Designing a minibinder against a Chitinophagaceae DUF416 domain-containing protein

Target, the DUF416 domain-containing protein from Chitinophagaceae: MVFIEFEKSLKQRAQLLSYQDRISHGISICKRLFPYYKEFVNESSFGNPDVLLDSIRFVETGKQDSDQLHEFLESLEEVCPDTEDYDGGEFALNACGAVNALLLQVAEPNDEEHYIEIAMSYYDTIDAKVHDENEEELSEEEIENHPLLIEARHFLLNF

Starting binder: MIIKKIKSLKEEISKSSLSNRDKAFLYQRVYDILANAESDDKIWTFKNIFRVKKLIGRLKRFSKK

Structure prediction before any mutation:
Amino acid sequence: MVFIEFEKSLKQRAQLLSYQDRISHGISICKRLFPYYKEFVNESSFGNPDVLLDSIRFVETGKQDSDQLHEFLESLEEVCPDTEDYDGGEFALNACGAVNALLLQVAEPNDEEHYIEIAMSYYDTIDAKVHDENEEELSEEEIENHPLLIEARHFLLNF
Amino acid sequence: MIIKKIKSLKEEISKSSLSNRDKAFLYQRVYDILANAESDDKIWTFKNIFRVKKLIGRLKRFSKK
Repeated sequence: MVFIEFEKSLKQRAQLLSYQDRISHGISICKRLFPYYKEFVNESSFGNPDVLLDSIRFVETGKQDSDQLHEFLESLEEVCPDTEDYDGGEFALNACGAVNALLLQVAEPNDEEHYIEIAMSYYDTIDAKVHDENEEELSEEEIENHPLLIEARHFLLNF
Repeated sequence: MIIKKIKSLKEEISKSSLSNRDKAFLYQRVYDILANAESDDKIWTFKNIFRVKKLIGRLKRFSKK
């Protein structure tokens, strides 16, 4: 499945999911990405993993406290690496972006674009890993058929 | 200004030696940012800052190969 076909399928699926399904799968995605952020903090000494964890826990409560939601959004901005300042910060940035989009999905329950952003943060991360794995450049076919991207598409489309 | 930055990044992608697949992947990010570039909503402004940072980071990663 080529990227254009995947993106179309993801958008169609997002429109069919309930709010609860978008939240449940969004949480799962954020948890899959969290180790990259934690690893980045350990290596760079920048950031705070508890901001991401506490944000995810807040969403798990099902509460819609607007003030608390706003506080989490502001805290995420502060702990998000700037990729111009940190080599290898892209995966940590994607993890932050996914949690940010998860909080926005709570704030705007009827807007499936936030869920698509969560899912695309994951797909971007796996796409970057596939490009990194080999010293040789992969062909377009080798990229699209890479086992990690096949698994990522299956995970994102079969929730 | 986010629009000026994103137009500069689009030109950088266009001039690159990246494959057509990888250019298409990055161009989709450019178009997503431009679609929301003039939003008055503070939440969407912050989200577009994230998207620009992601695009910069990914382009930098491609350049290191």

All structures and binding effects described here were computed, and none was measured.

The first variant made the binder changes R21K, K47M and K54D. R21, in helix 2, had formed salt bridges with the target's D127 and E144. In helix 3, K47 had rested against target L104, and K54 had paired with target E117. The variant ranked far worse than the starting design, which remained the template, and could not be placed reliably on the target. An aspartate facing E117 probably turned attraction into repulsion, though the changes were not tested separately.

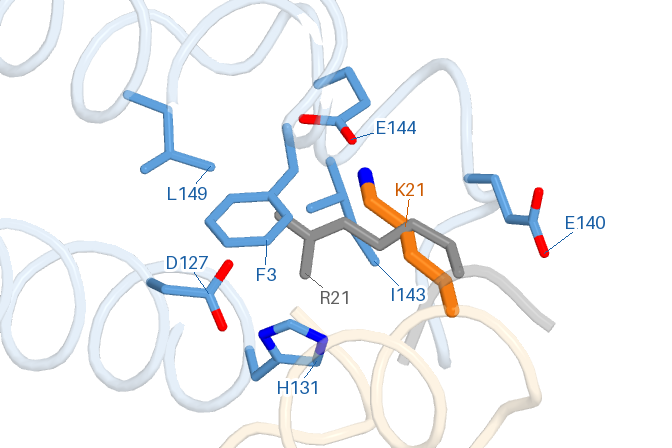
R21K laid onto the earlier pose near target D127, E140 and E144, with the old side chain gray, the new one orange and target residues blue. Each close-up shows one of several predicted models, with close polar atoms joined by dashes; only those that persist from model to model count as bonds in the text.

F50K, R51L and F62Q came next, all in helix 3. F50 had sat among the target's C80, L93, C96, G97 and N100, while R51 had paired with E117 and F62 had touched H131. Predicted binding was weaker. The binder shifted, K50 kept only C80 and L93, L51 merely grazed E117, and Q62 met target F3. A flexible, charged lysine probably suited this largely nonpolar pocket less well than a ring.

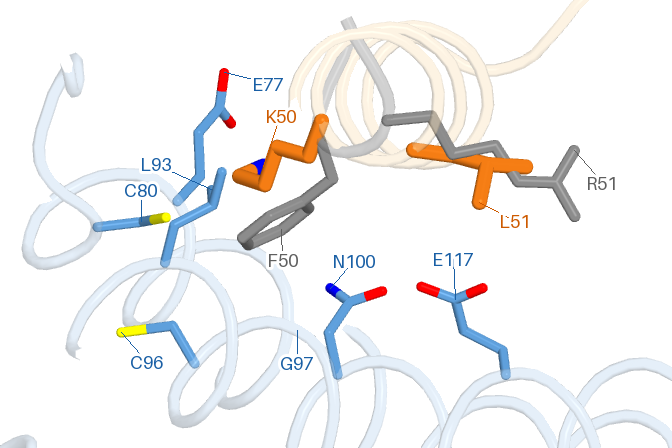
F50K and R51L with target C80, L93, C96, G97, N100 and E117.

Another variant replaced three arginines through R21S, R58K and R61N. R21 had paired with the target's D127 and E144, R58 with D127, and R61 with E90 and D132. It ranked about the same and was not kept. S21 left the interface and N61 only brushed E90, but the binder moved so that K58 paired with target D124 and K5 with target E77. These new pairs may have offset the losses.

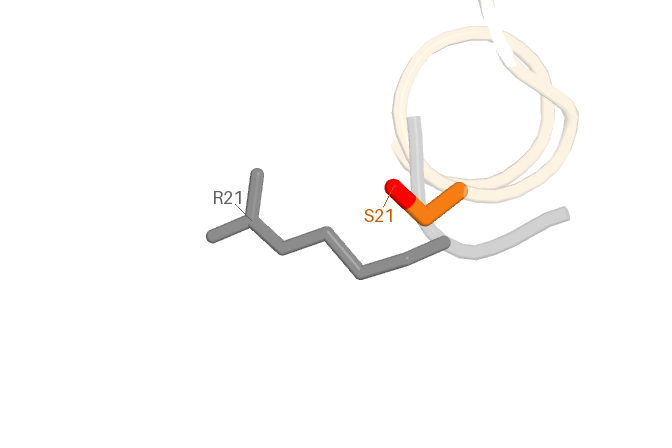
R21S, with the old binder laid onto the new pose and no target residue close enough to draw.

F46P, F50A and G57A altered helix 3, where F46 had grazed the target's E77 and N100, F50 had filled the pocket, and G57 had skimmed T83 and E90. This variant ranked far worse, with no dependable binding position. Alanine would leave the pocket mostly empty, and proline could have disrupted the helix.

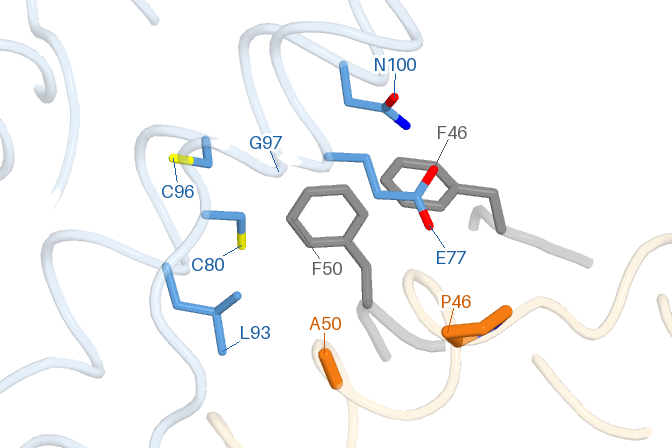
F50A and F46P laid onto the earlier pose near target E77, C80, L93 and N100.

In the variant with R29K, K53T and K64H, the original R29 had lightly touched the target's F3, M120 and D124, K53 had leaned on L93, and K64 had paired with D87. It was predicted to bind more weakly. T53 still reached L93, but K29 and H64 found no lasting partner, and the binder shifted. Losing positive charge against an acidic target may have contributed.

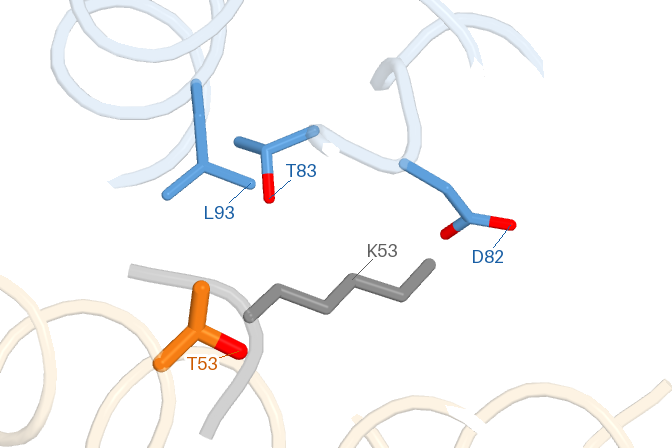
K53T with target D82, T83 and L93.

S16T, Y27L and I43T followed. Loop residue S16 and helix 2 residue Y27 had made no persistent target contact, while I43, early in helix 3, had touched target L104. The variant ranked better and became the template. T43 now lay against target E108, a polar neighbor that may suit threonine better than isoleucine. T16 and L27 stayed clear of the target, although an effect through the binder's own fold was possible.

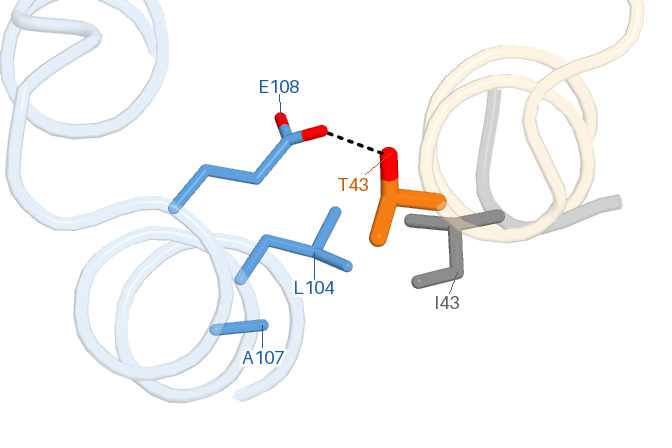
I43T with target L104, A107 and E108.

On this template, R21A, R51N and R58Q removed arginines that had paired, respectively, with the target's D127 and E144, with E117, and with D124 and D127. The result ranked far worse, and no convincing complex emerged. Since R21 had been lost before without a net penalty, neutralizing positions 51 and 58 was the likelier cause.

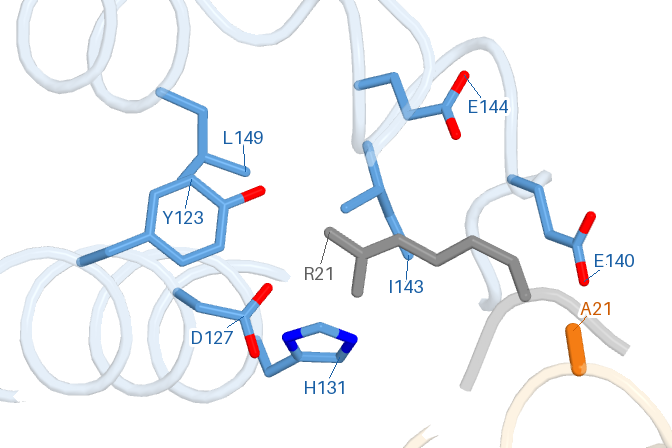
R21A near target D127, E140 and E144.

Q28G, F50L and R58S were then combined. Q28, in helix 2, had touched the target's F3 and E7, F50 had spanned the pocket from L76 to N100, and R58 had paired with D124 and D127. Predicted binding weakened sharply. G28 lost contact, L50 retained only N100, and S58 just grazed E90. Poorer pocket filling and lost charge pairing probably both mattered.

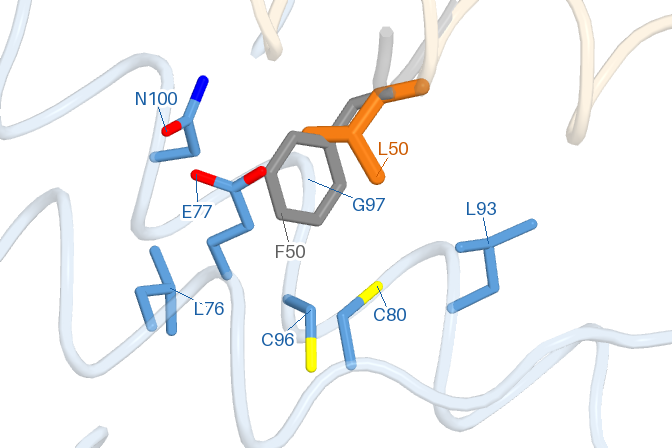
F50L with target L76, E77, C80, L93, C96, G97 and N100.

K47R and F50Y were chemically conservative changes. K47 had skirted the target's N100, L104, E113 and H114, beside the pocket holding F50. The variant ranked far worse. The binder shifted, R47 settled against L104, and Y50 kept C80, L93, G97 and N100 but lost L76, E77 and C96. The bulkier pair may have seated helix 3 less well.

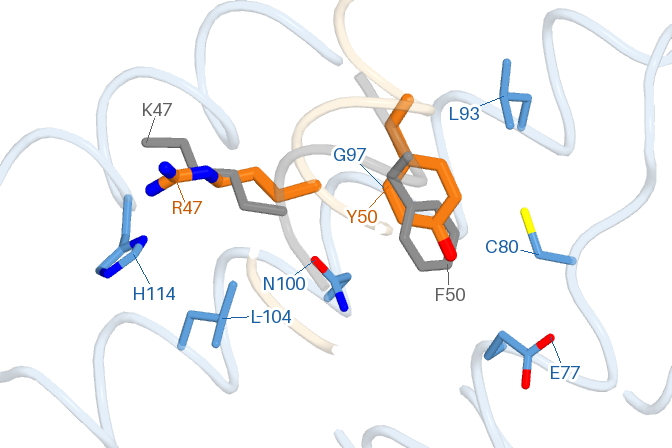
F50Y and K47R with target C80, L93, N100, L104 and H114.

The next variant carried F46Y and G57A. F46 had rested on target L73, and G57 had lain just within reach of target T83 and E90. It was predicted to bind more tightly and became the template. Y46 touched the target's E74 and E77 as well as L73, while A57 grazed L93. The binder shifted, bringing helix 1's K5 onto target E77 as R21 released target D127 and E140. Tyrosine plausibly suited a leucine bordered by acids, and alanine may have steadied the helix, but their contributions were not separated.

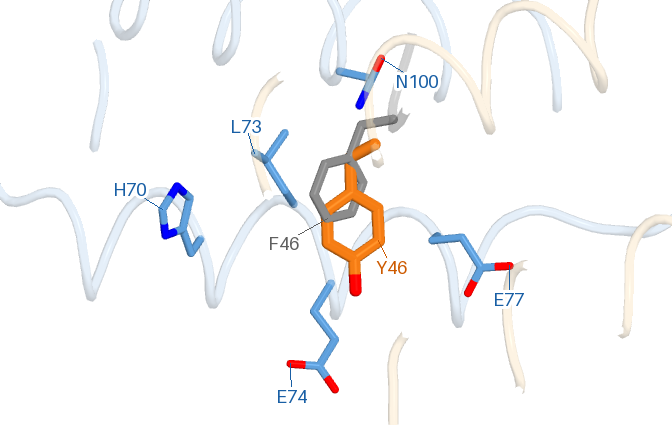
F46Y with target H70, L73, E74, E77 and N100.

T16R and R61K changed a loop residue that now touched target E84 and an arginine that paired with target E90 and D132. This variant ranked worse. R16 lost contact, and K61 kept the D132 salt bridge but not the one to E90. The binder slid back toward its earlier position, separating K5 from target E77, which may explain part of the decline.

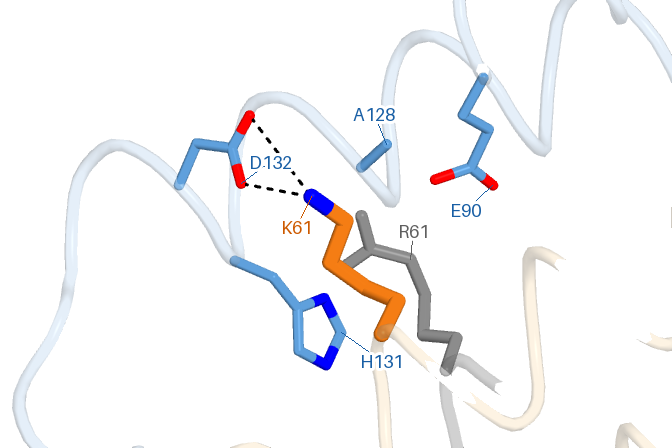
R61K with target E90, A128, H131 and D132.

F50Y was then paired with S63A, changing the pocket residue and a serine with no lasting target contact. Predicted binding was essentially unchanged, and the template stayed. Y50 held C80, L93, C96, G97 and N100 of the target, though not L76 or E77, and A63 remained free. The pocket apparently tolerated tyrosine on this template.

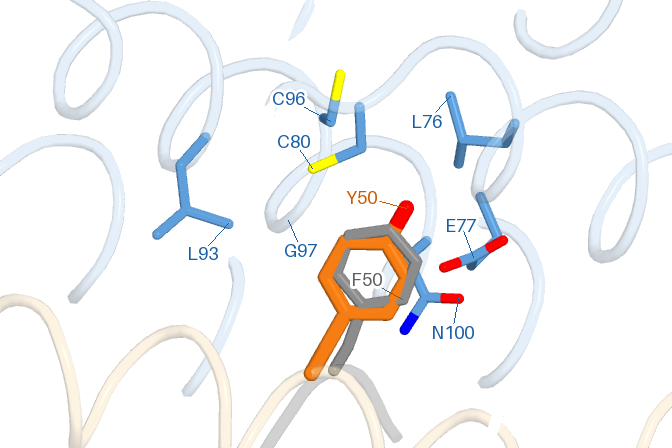
F50Y with target L76, E77, C80, L93, C96, G97 and N100.

S8K, Y31D and T45I changed one position in each helix, none in sustained contact with the target. The variant ranked better and became the template. The new side chains also stayed off the target, so the contacts did not explain the gain.

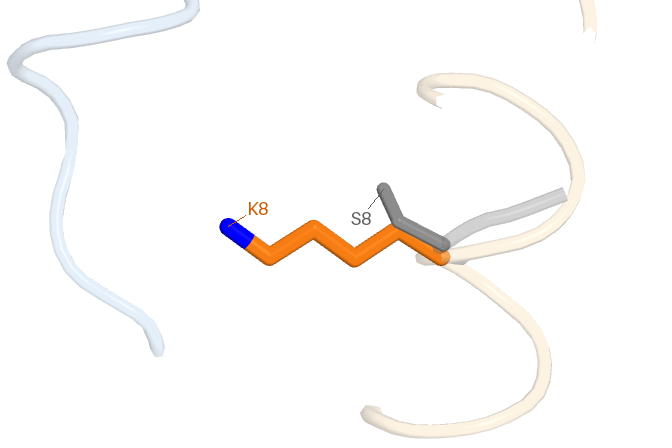
S8K, with no target residue close enough to draw.

F50L and K54E replaced the pocket ring and the lysine that paired with target E117 and hydrogen-bonded to S121. The variant ranked far worse and had no reliable placement. As with K54D, an acid facing E117 was probably repelled, though leucine at 50 had also appeared in an earlier large loss.

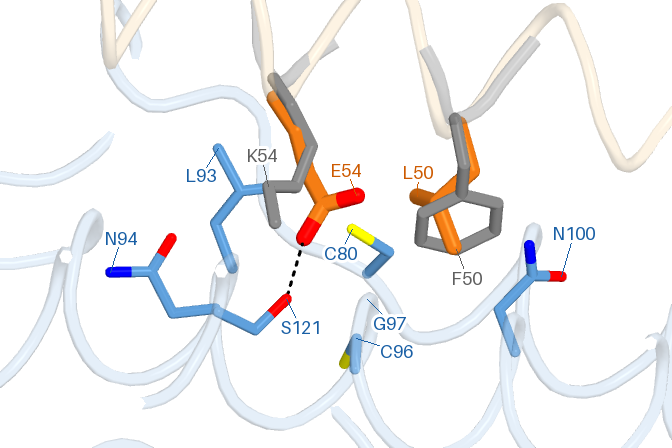
F50L and K54E near target C80, L93, N100 and S121.

Y46L, K47R and F50Y came together next. Y46 had covered the target's L73, E74 and E77, K47 had touched L104 and H114, and F50 had occupied the pocket. The changes were predicted to weaken binding greatly. L46 kept only L73, while R47 added salt bridges to target E108 and D111, and Y50 hydrogen-bonded to the backbone of target L76. Extra polar contacts were evidently not enough. With F50Y tolerated earlier, suspicion fell on the lost ring at 46 and on K47R, now present in two large losses.

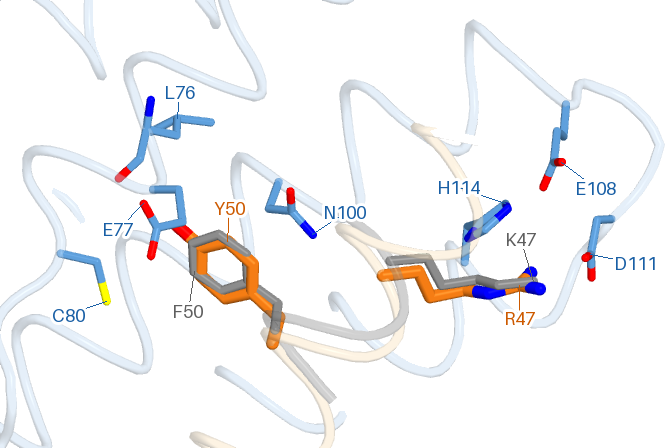
F50Y and K47R with target L76, N100, E108, D111 and H114.

K5S, R61Q and K64P each removed a positive charge. K5 had paired with the target's E77 and E78, R61 with E90 and D132, and K64 had brushed D132. The variant ranked worse. S5 hydrogen-bonded to E77, Q61 grazed target D127, and P64 had no partner. The lost salt bridges at both ends of the interface were the likely cost.

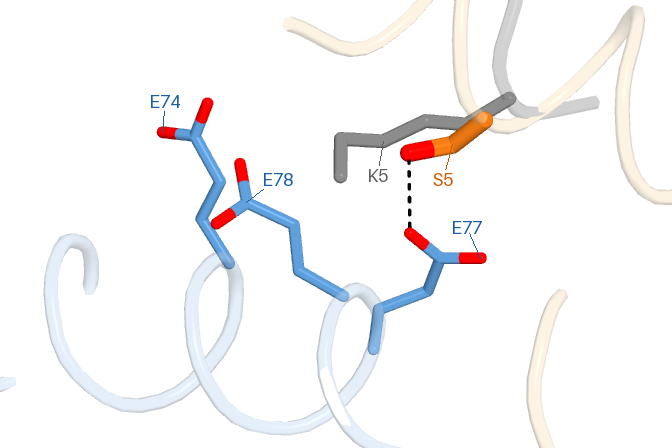
K5S with target E74, E77 and E78.

F50G, K53Q and K60A changed the pocket residue, a lysine lying against target L93 and paired with E77, and another that engaged target T83 and E84. Predicted binding was much weaker. The binder adopted a different position, with none of the new residues holding the target. Helix 3 had probably lost both its anchor and nearby electrostatic support.

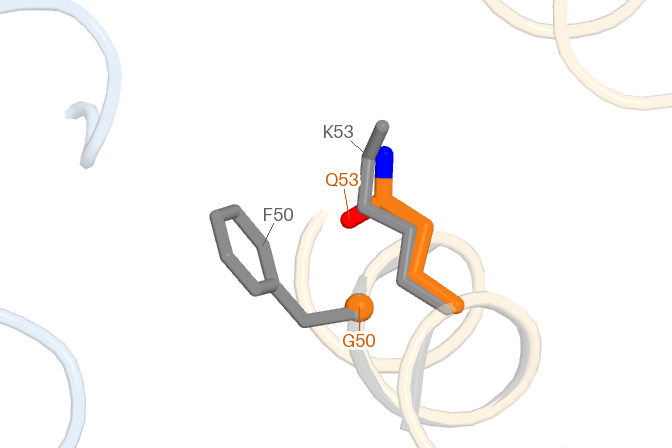
F50G and K53Q, with the old binder laid onto the new pose and no target residue close enough to draw.

F50R and R61S replaced the pocket ring and the arginine paired with target E90 and D132. This variant ranked far worse. R50 reached toward the target's L104 and E117, forming a salt bridge with the latter but abandoning C80, L93 and C96, and S61 lost contact. The new charge pair apparently could not offset a vacated pocket and the missing R61 interactions.

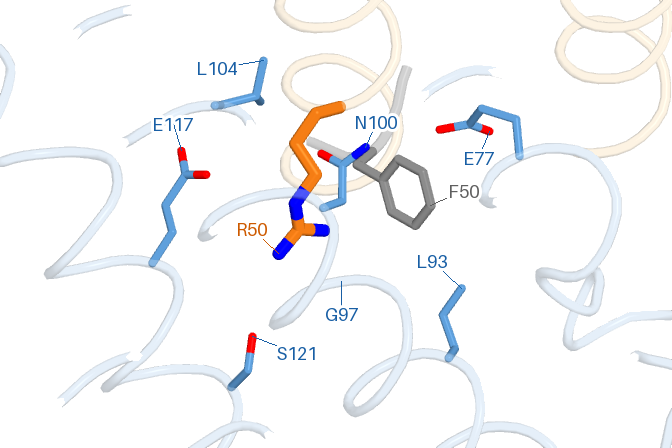
F50R with target L93, G97, N100, L104 and E117.

The best design overall carried S8K, S16T, Y27L, Y31D, I43T, T45I, F46Y and G57A. It ranked far better than the start, with a confidently predicted interface.

Final binder: MIIKKIKKLKEEISKTSLSNRDKAFLLQRVDDILANAESDDKTWIYKNIFRVKKLIARLKRFSKK

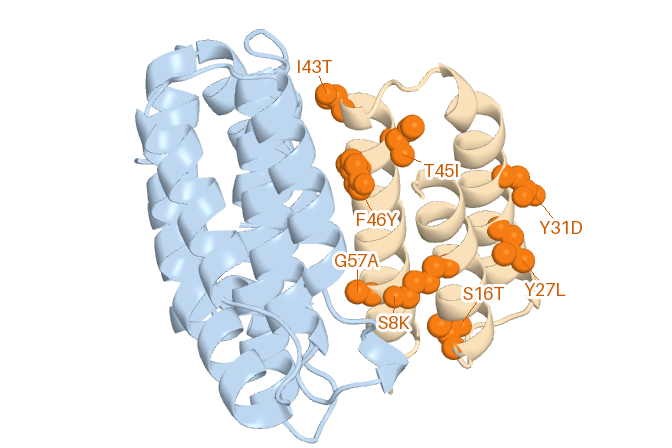
The final complex, with the target pale blue, the binder pale orange and side chains that differ from the start as orange spheres.

The predictions favored a binder whose helix 3 set an aromatic ring at position 50 into the target pocket formed by L76, C80, L93, C96, G97 and N100. Phenylalanine served best, with tyrosine tolerated in one setting. Beside it they favored tyrosine at 46, against target L73, E74 and E77, and threonine at 43, near target H70 and E108.

Around this core, the favored side chains were positive. Binder K5 and K53 met target E77, K15 met D82 and D85, K54 met E117, R58 met D124, K60 met E84, and R61 met E90 and D132. The early R21 salt bridges proved dispensable in the models. The predictions argued against small, aliphatic or charged residues at 50, acids at 54, neutral residues at 58 and, less certainly, arginine at 47. Because every variant combined changes, these preferences remain inferences.